How does a small helical protein get a grip on a surface where charged and greasy groups lie side by side? That was the problem posed by this site on an ASCH domain-containing protein from Actinomycetes. It mixed arginines, lysines and an aspartate with tyrosines, prolines and isoleucine. Covering nonpolar surface generally pays, but stripping water from a charge costs energy, and a binder has to balance the two.

All structures and outcomes here were predicted by a model, and none was tested at the bench.

The target sequence was: MTERRINIRKPYFDLIKNGVKTVEVRVGYPGMRKIAAGQVLVFRSGDESCRTEVVKVVEYPSFEAMADAEDIAAIGGDMGRGELLAACRDIYPPEKEALGVLAIHLRRPTT

The starting minibinder, 75 residues long, was: LRAVKAQLLQIYEDFKVELLGLSSKAERKALTREHIARMQQVIADNGLTSDEEVVEYFEELEENMFLLVADPNNQ

Backbone model:
């Protein structure tokens, strides 16, 4: 089992840790596209970390397509669709969306 | 290859310091573009634009910069 460390902002880290957020959204950098089902992702926020396992990765052509297909609560908790899209676009410049949007489905490992 | 990654990391560390002095989202995004361009120039100057390890390291730093700019605690 190969571990991969991923930085995440505190609010979303907390959602993963409390079990609300089971889908992480990233853009399709070549290195990010290496993430596959069965891989362990260790999310980091400051001194904290949270171990997860990838269930599957689903690719979308845009943040909008991702928001239409995925459970928004599993991505952002209490966020609405518009708030989720704005948050994604606040992180990534428009040209990065063209790399593709990855919905990384996660579970907390039993061990 | 190690020396180039160290140069990229230094540019990233400089970015984090300079970001603390900026309150405007537009200024913070401009700083990001400036430092990305500097990293890209280092890679190009060393002939490493097709080197997978260097490019992936750069992409990791780039994404971390985007996350830092979007984090409200860094405004």
């Amino acid at each position: 089992m190969t571990e991969r460390r991923i930085n995440i902002r505190k609010p979303y880290f907390d959602l993963i840790k409390n079990g609300v957020k089971t889908v992480e959204v990233r853009v399709g950098y070549p290195g990010m596209r290496k993430i596959a089902a069965g891989q362990v992702l260790v999310f980091r926020s400051g001194d904290e970390s949270c171990r997860t396992e990838v269930v599957k990765v689903v690719e979308y052509p845009s943040f909008e397509a991702m928001a239409d297909a995925e459970d928004i609560a599993a991505i952002g908790g209490d966020m609405g669709r518009g708030e989720l899209l704005a948050a994604c676009r606040d992180i990534y410049p428009p040209e990065k969306e063209a790399l593709g949007v990855l919905a990384i489905h996660l579970r907390r490992p039993t061990t | 290859l190690r020396a180039v990654k160290a140069q990229l990391l230094q540019i990233y560390e400089d970015f984090k310091v300079e970001l603390l002095g900026l309150s405007s989202k537009a200024e913070r995004k401009a700083l990001t573009r400036e430092h990305i361009a500097r990293m890209q120039q280092v890679i190009a100057d060393n002939g490493l634009t097709s080197d997978e390890e260097v490019v992936e390291y750069f992409e990791e730093l780039e994404e971390n910069m985007f996350l830092l700019v979007a984090d409200p605690n860094n405004q």

The binder laid its third helix across the site, with further contacts from helix 2 and the tail loop. At each step, a script introduced mutations into the incumbent, the best design up to that point.

## Step 1: S50G

Binder S50 sat in a loop and had no lasting contact with the target. With S50G, predicted affinity was essentially unchanged, and the starting design remained the incumbent. The glycine found no partner either, so the serine hydroxyl had apparently contributed little.

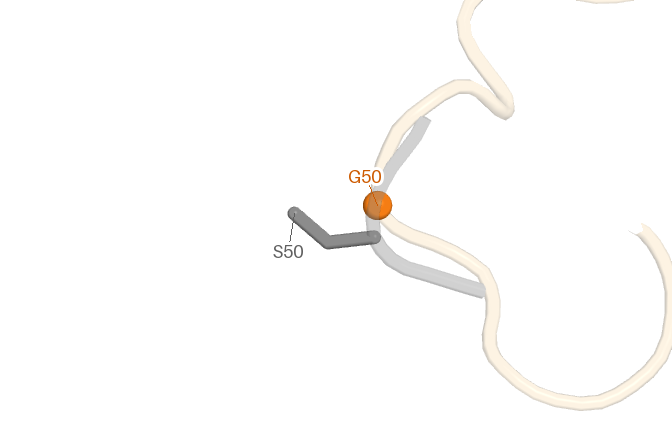
S50G is shown with the old side chain in gray and the new in orange; target residues, blue in the close-ups, are too distant to appear here. Here and below, any dashes link polar atoms that lie close in one sampled model; only those that persist from model to model count as bonds in the text.

## Step 2: K25R+E62R

Binder K25, on helix 2, formed a salt bridge with target D90. Binder E62, on helix 3, paired with target K96 and both leaned on and hydrogen-bonded to target Y29. K25R+E62R was far less likely to bind, by the model, and was dropped.

The variant could not be placed reliably on the target. Reversing the charge opposite K96 seemed the likelier culprit, since K25R kept its positive charge, but neither mutation was tested alone.

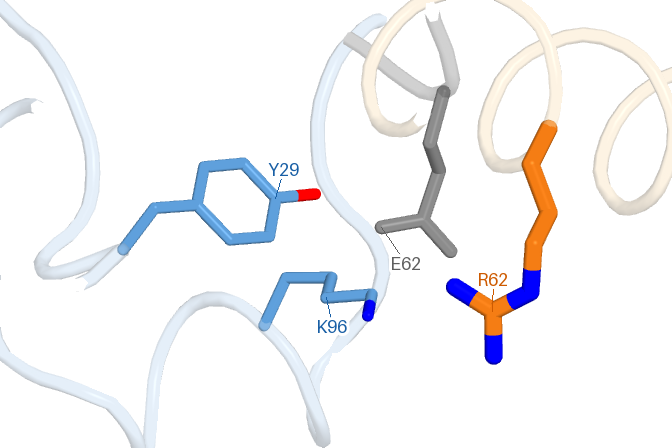
Binder mutation E62R is shown with target Y29 and K96.

## Step 3: E63L

Binder E63, on helix 3, made a salt bridge with target R26, rested against target Y29 and Y92, and hydrogen-bonded to Y92. E63L was predicted to diminish binding and was set aside. The leucine kept only the packing against Y92. It offered similar bulk, but a hydrocarbon can neither balance a charge nor accept a hydrogen bond, which probably explained the loss.

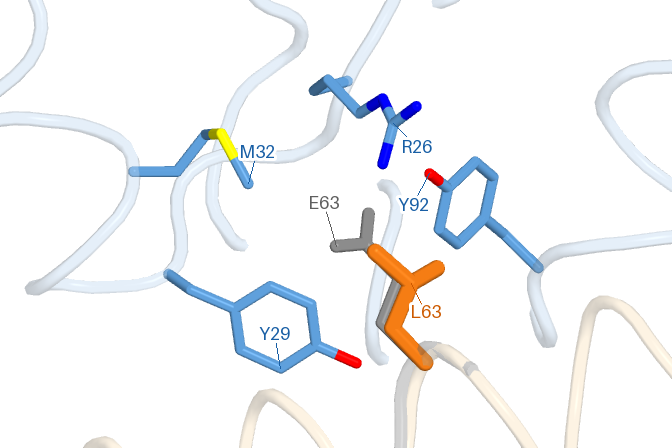
Binder mutation E63L is shown among target R26, Y29, M32 and Y92.

## Step 4: E56Q

Earlier along helix 3, binder E56 lay against target G31 and formed a salt bridge with target K34. E56Q was computed to be about neutral, so the incumbent stayed. The glutamine still covered G31 and now met K34 through a hydrogen bond. An uncharged polar group seemed to serve about as well as the acid here.

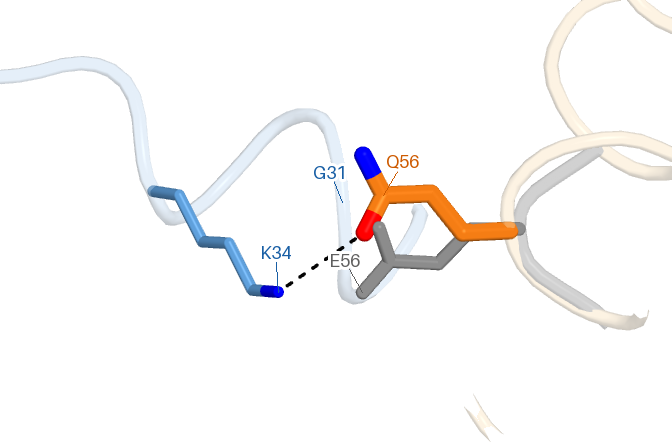
Binder mutation E56Q appears beside target G31 and K34.

## Step 5: E63A

E63A cut back to a methyl group the binder glutamate that engaged target R26, Y29 and Y92. The result was a predicted loss, and the glutamate was retained. Alanine touched only Y29. A small and a large nonpolar residue had now both fallen short, pointing to the missing carboxylate as the shared cause.

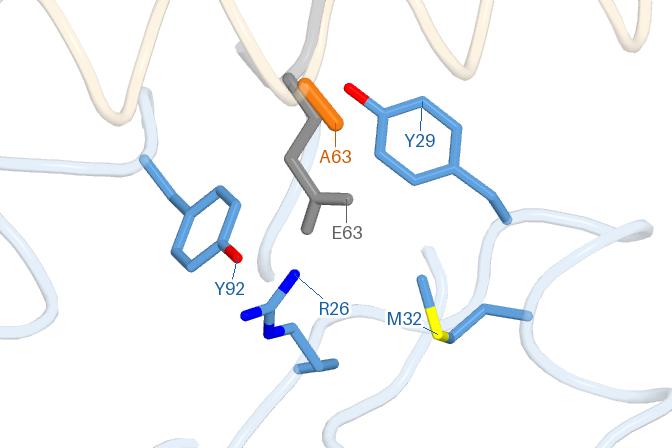
Binder mutation E63A is shown with target R26, Y29, M32 and Y92.

## Step 6: E56D+F66W

E56D shortened the binder acid next to target G31 and K34, while F66W enlarged a helix 3 ring that nestled against target I91, P93 and K96. Predicted affinity decreased sharply, and the pair was discarded.

No trustworthy arrangement of the complex emerged. Tryptophan's fused rings may have been too large for the space that phenylalanine filled, although this step alone could not separate the mutations.

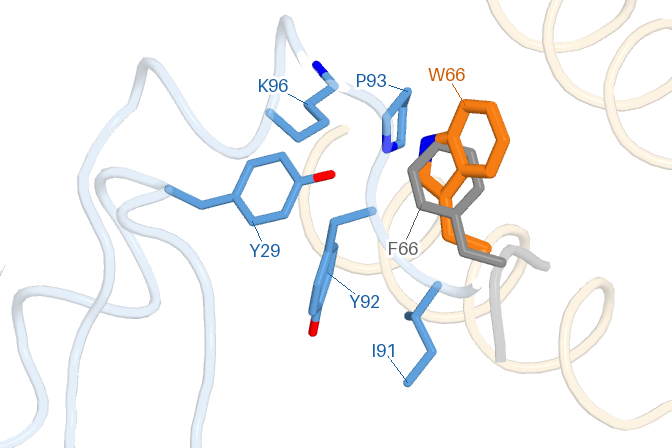
Binder mutation F66W is shown with target Y29, I91, Y92, P93 and K96.

## Step 7: E52T

Near the start of helix 3, binder E52 also formed a salt bridge with target K34. By the model, E52T was about as likely to bind as the incumbent, and it was not adopted. The threonine made no persistent contact. The bridge was apparently dispensable, perhaps because binder E56 was still available to the same lysine.

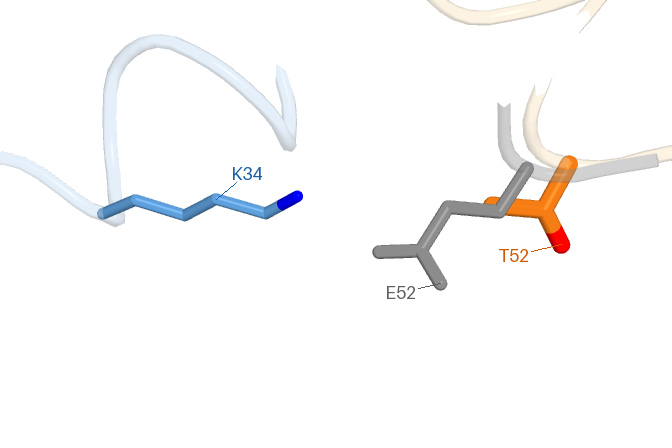
Binder mutation E52T appears with target K34.

## Step 8: E63R

E63R put a long, positive side chain where the binder's glutamate had met target R26, Y29 and Y92. It was computed to be strongly unfavorable and was rejected. The model no longer settled on a binding mode. Leucine and alanine had merely removed the attraction to R26, whereas arginine presumably added repulsion and crowding.

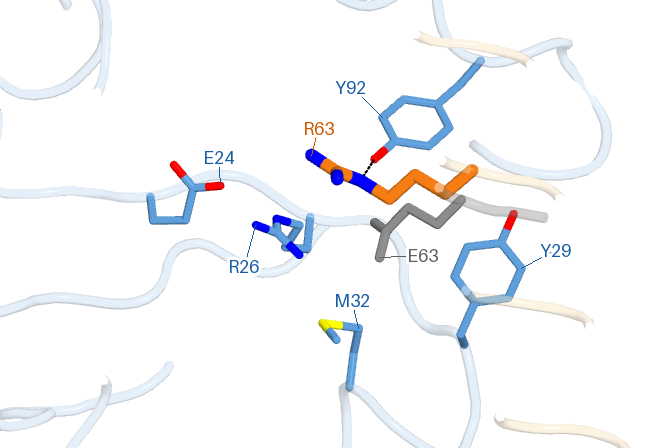
Binder mutation E63R is shown among target E24, R26, Y29, M32 and Y92.

## Step 9: E63R+N64Q

The same reversal opposite target R26 came with a lengthening of binder N64, which hydrogen-bonded to target N7. E63R+N64Q gave a large predicted loss, leaving the incumbent in place. Again the binder's position was uncertain. Since E63R had been so damaging by itself, all that could be said of N64Q was that it provided no rescue.

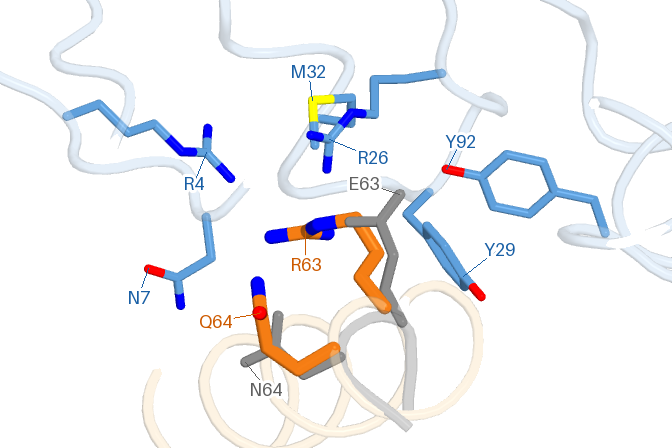
Binder mutations E63R+N64Q are shown with target R4, N7, R26, Y29, M32 and Y92.

## Step 10: E56D

E56D now came alone, at the binder position that touched target G31 and paired with target K34. Predicted affinity held roughly level, and the incumbent stood. The shorter aspartate kept the salt bridge but gave up the contact with G31. This tolerance suggested that F66W had driven the loss in step 6.

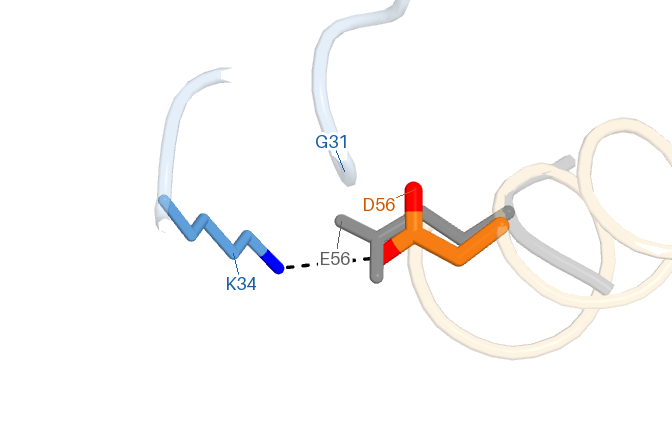
Binder mutation E56D appears beside target G31 and K34.

## Step 11: K29R+E59H

Binder K29, on helix 2, formed a salt bridge with target D90, and binder E59, on helix 3, lay against target Y29. K29R+E59H was predicted to boost binding and became the incumbent.

The arginine maintained the bridge to D90, while the histidine contacted both Y29 and target P30. A flat ring plausibly suited this tyrosine and proline surface better than an acid with no salt bridge, and arginine can offer a carboxylate more hydrogen bonds than lysine can. Either mutation, or both, could have supplied the gain.

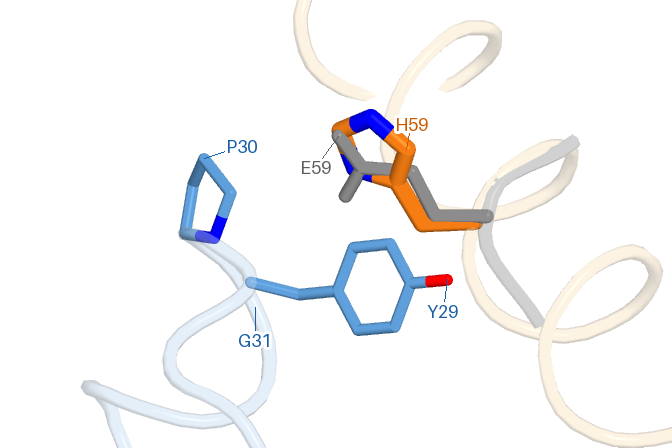
Binder mutation E59H is shown with target Y29, P30 and G31.

## Step 12: E18K

E18K reversed a charge on binder helix 1, where the glutamate had no regular contact with the target. Predicted affinity increased, and the mutation was carried forward alongside K29R+E59H. The lysine did not engage the target either, so the contacts left this result unexplained.

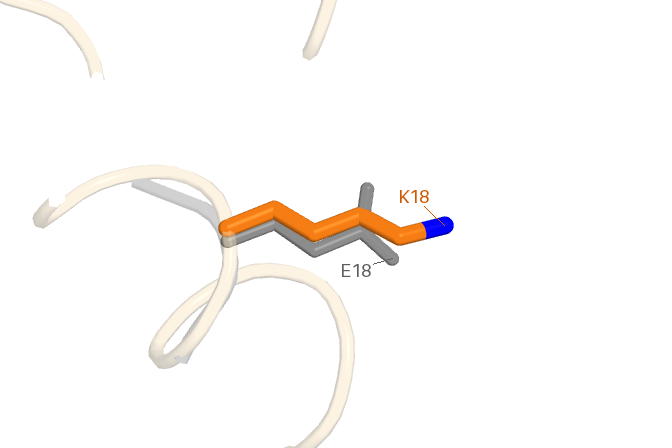
Binder mutation E18K is shown, with no target residue near enough to draw.

## Step 13: A70I

At the end of helix 3, binder A70 sat against target D90 and I91 and made a backbone hydrogen bond with target R9. A70I was computed to be favorable and joined the incumbent.

The isoleucine lost that hydrogen bond but pressed against R9 as well as D90 and I91. Nearby, binder L67 gained contact with target N7, binder D71 formed a salt bridge with R9, and binder N74 hydrogen-bonded to target S45. The branched side chain probably filled spare room and helped seat the tail.

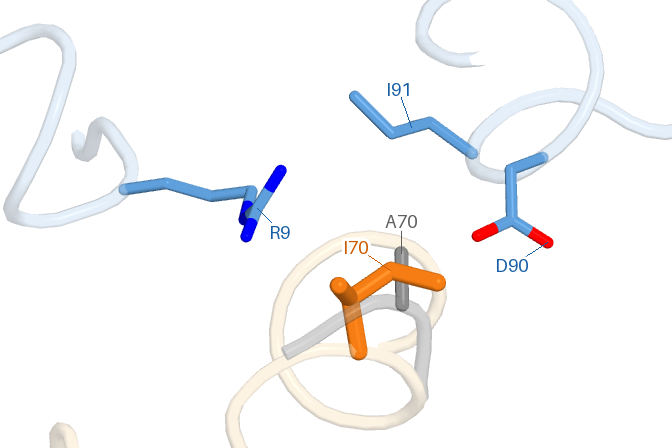
Binder mutation A70I is shown with target R9, D90 and I91.

## Step 14: Q75D

The binder's C-terminal residue, Q75, only grazed target G46. Q75D made the design less likely to bind, by the model, and was not kept. The aspartate had no stable partner, binder D71 lost its bridge to target R9, and binder N74 lost a hydrogen bond to the backbone of G46. The cost seemed to come from unsettling the neighboring tail residues.

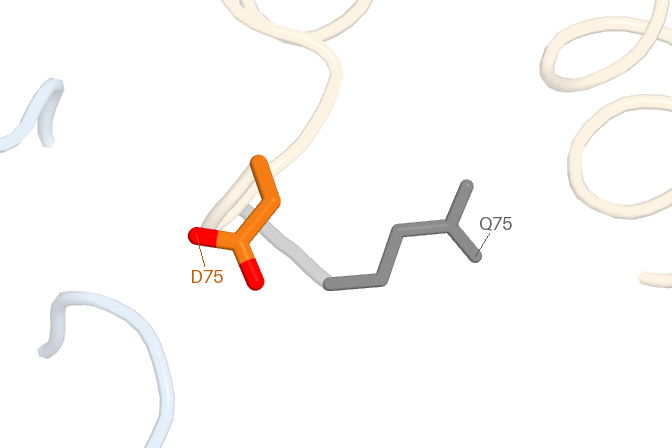
Q75D is shown with the old binder laid onto the new pose and no target residue close enough to draw.

## Step 15: F66I+D71W

Binder F66 rested on target I91, P93 and K96, while binder D71 lay along target R9 and paired with its charge. A steep predicted loss followed F66I+D71W, and the incumbent was unchanged.

The model gave no dependable complex to inspect. Isoleucine may have covered the phenylalanine's patch poorly, and tryptophan could not replace a salt bridge, but their shares of the damage remained unknown.

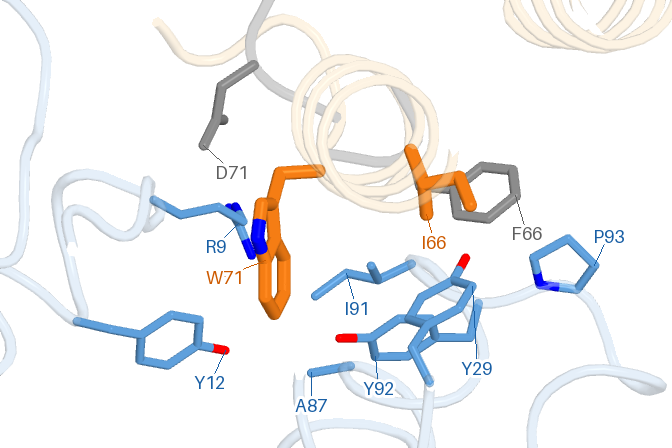
F66I+D71W is laid onto the earlier design's pose, with target residues including R9, I91, Y92 and P93.

## Step 16: I70H

I70H placed a polar ring where the binder's isoleucine met target R9, D90 and I91. It made no appreciable difference to predicted binding, so isoleucine stayed.

The histidine hydrogen-bonded to target Y12 and D90, made a backbone hydrogen bond with R9, and touched target Y12, A87, D90 and I91. Binder L67 also gained a backbone hydrogen bond with R9, and binder P72 reached target R9 and P11. However, L67 left target N7, and binder D71 lost its hold on R9. The new contacts apparently just offset those surrendered.

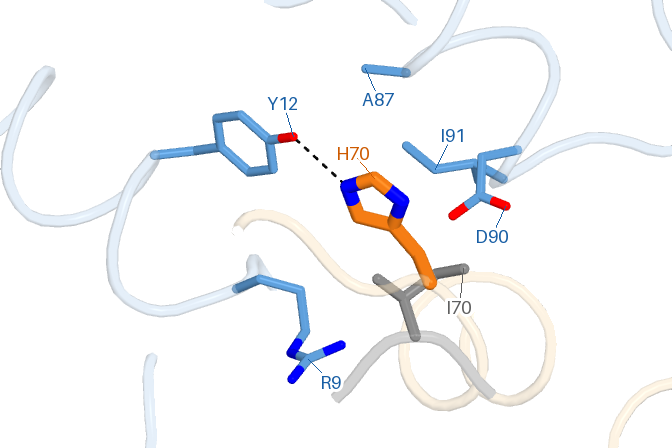
Binder mutation I70H is shown among target R9, Y12, A87, D90 and I91.

## Step 17: K25H

Back on helix 2, binder K25 shared target D90 with binder R29, each forming a salt bridge. With K25H, predicted affinity decreased, and the lysine was kept. The histidine merely brushed D90, and the bridge from R29 disappeared too. Shorter and mostly uncharged at neutral pH, histidine probably lacked the reach and charge to hold this helix against the aspartate.

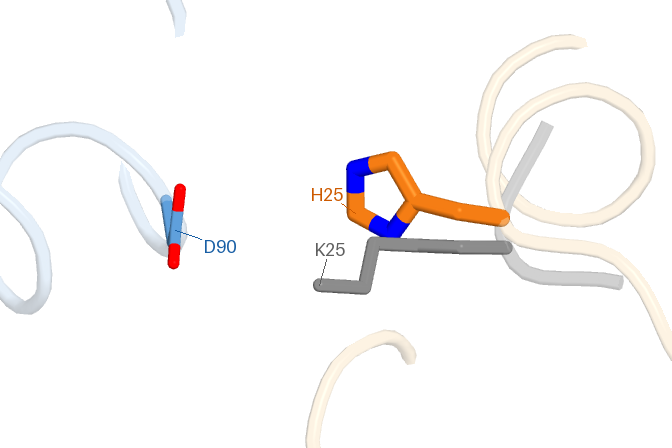
Binder mutation K25H appears with target D90.

## Step 18: E63L

E63L returned in the updated incumbent, where binder E63 lay against target R26, Y29 and Y92, with a salt bridge to R26 and a hydrogen bond to Y92. It was predicted to diminish binding severely and was rejected.

Leucine again touched only Y92. Although binder L67 gained contact with target R9, binder E56 lost its bridge to target K34, binder H59 left target P30, and binder E62 no longer packed against Y29. The drop was larger than in step 3, perhaps because the glutamate also positioned neighbors that now included H59.

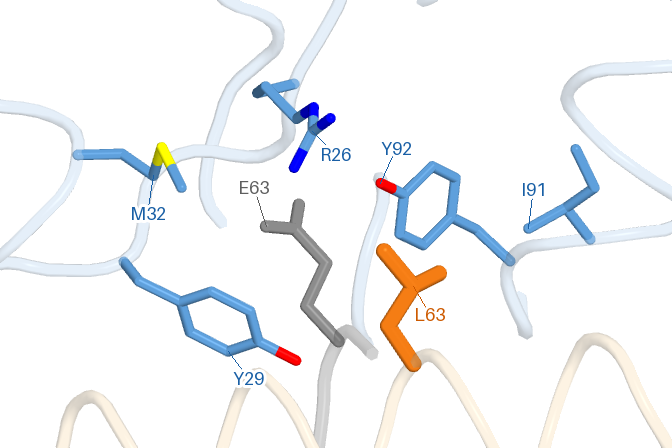
Binder mutation E63L is shown with target R26, Y29, M32, I91 and Y92.

## What the predictions favored

The best design carried E18K+K29R+E59H+A70I. It had a confidently modelled interface and was far more likely to bind, by the model, than the starting design.

Its sequence was: LRAVKAQLLQIYEDFKVKLLGLSSKAERRALTREHIARMQQVIADNGLTSDEEVVEYFHELEENMFLLVIDPNNQ

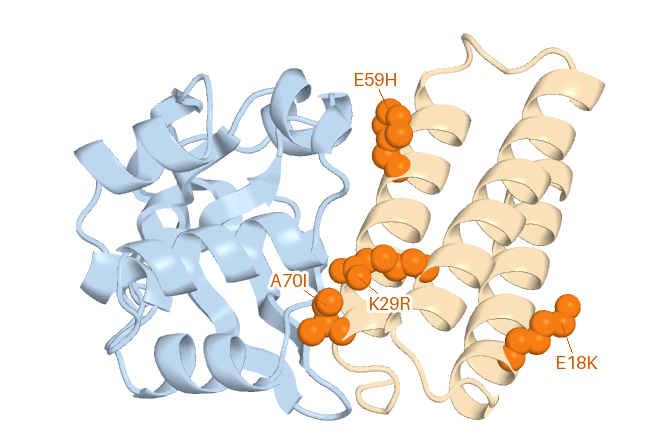
The whole final complex is shown with the target in pale blue, the binder in pale orange and side chains that differ from the start as orange spheres.

Above all, the predictions favored glutamate at binder position 63, facing target R26 and Y92. Around target D90 they favored long, positive side chains, with lysine preferred to histidine at binder position 25. Arginine at binder position 29 was favored jointly with histidine at 59, which covered target Y29 and P30.

The patch around target I91 was served by the nonpolar binder residues F66, L67 and I70. At position 70, isoleucine was preferred to alanine, and histidine did about as well through different contacts. Binder E62 and D71 supplied acids for target K96 and R9, although they, like F66, were changed only in pairs of mutations. Binder N64 and N74 added hydrogen bonds to target N7, S45 and G46.

The binder's acids facing target K34 were more forgiving, at least one at a time: position 52 accepted threonine, and 56 accepted glutamine or aspartate. Away from the interface, lysine at binder position 18 was favored for no evident reason.

The changes to avoid, by these predictions, were a nonpolar or positive residue at binder position 63, histidine at 25 and aspartate at 75. With less certainty, they also argued against reversing the charge of binder E62, exchanging F66 for tryptophan or isoleucine, and replacing D71 with a bulky aromatic ring.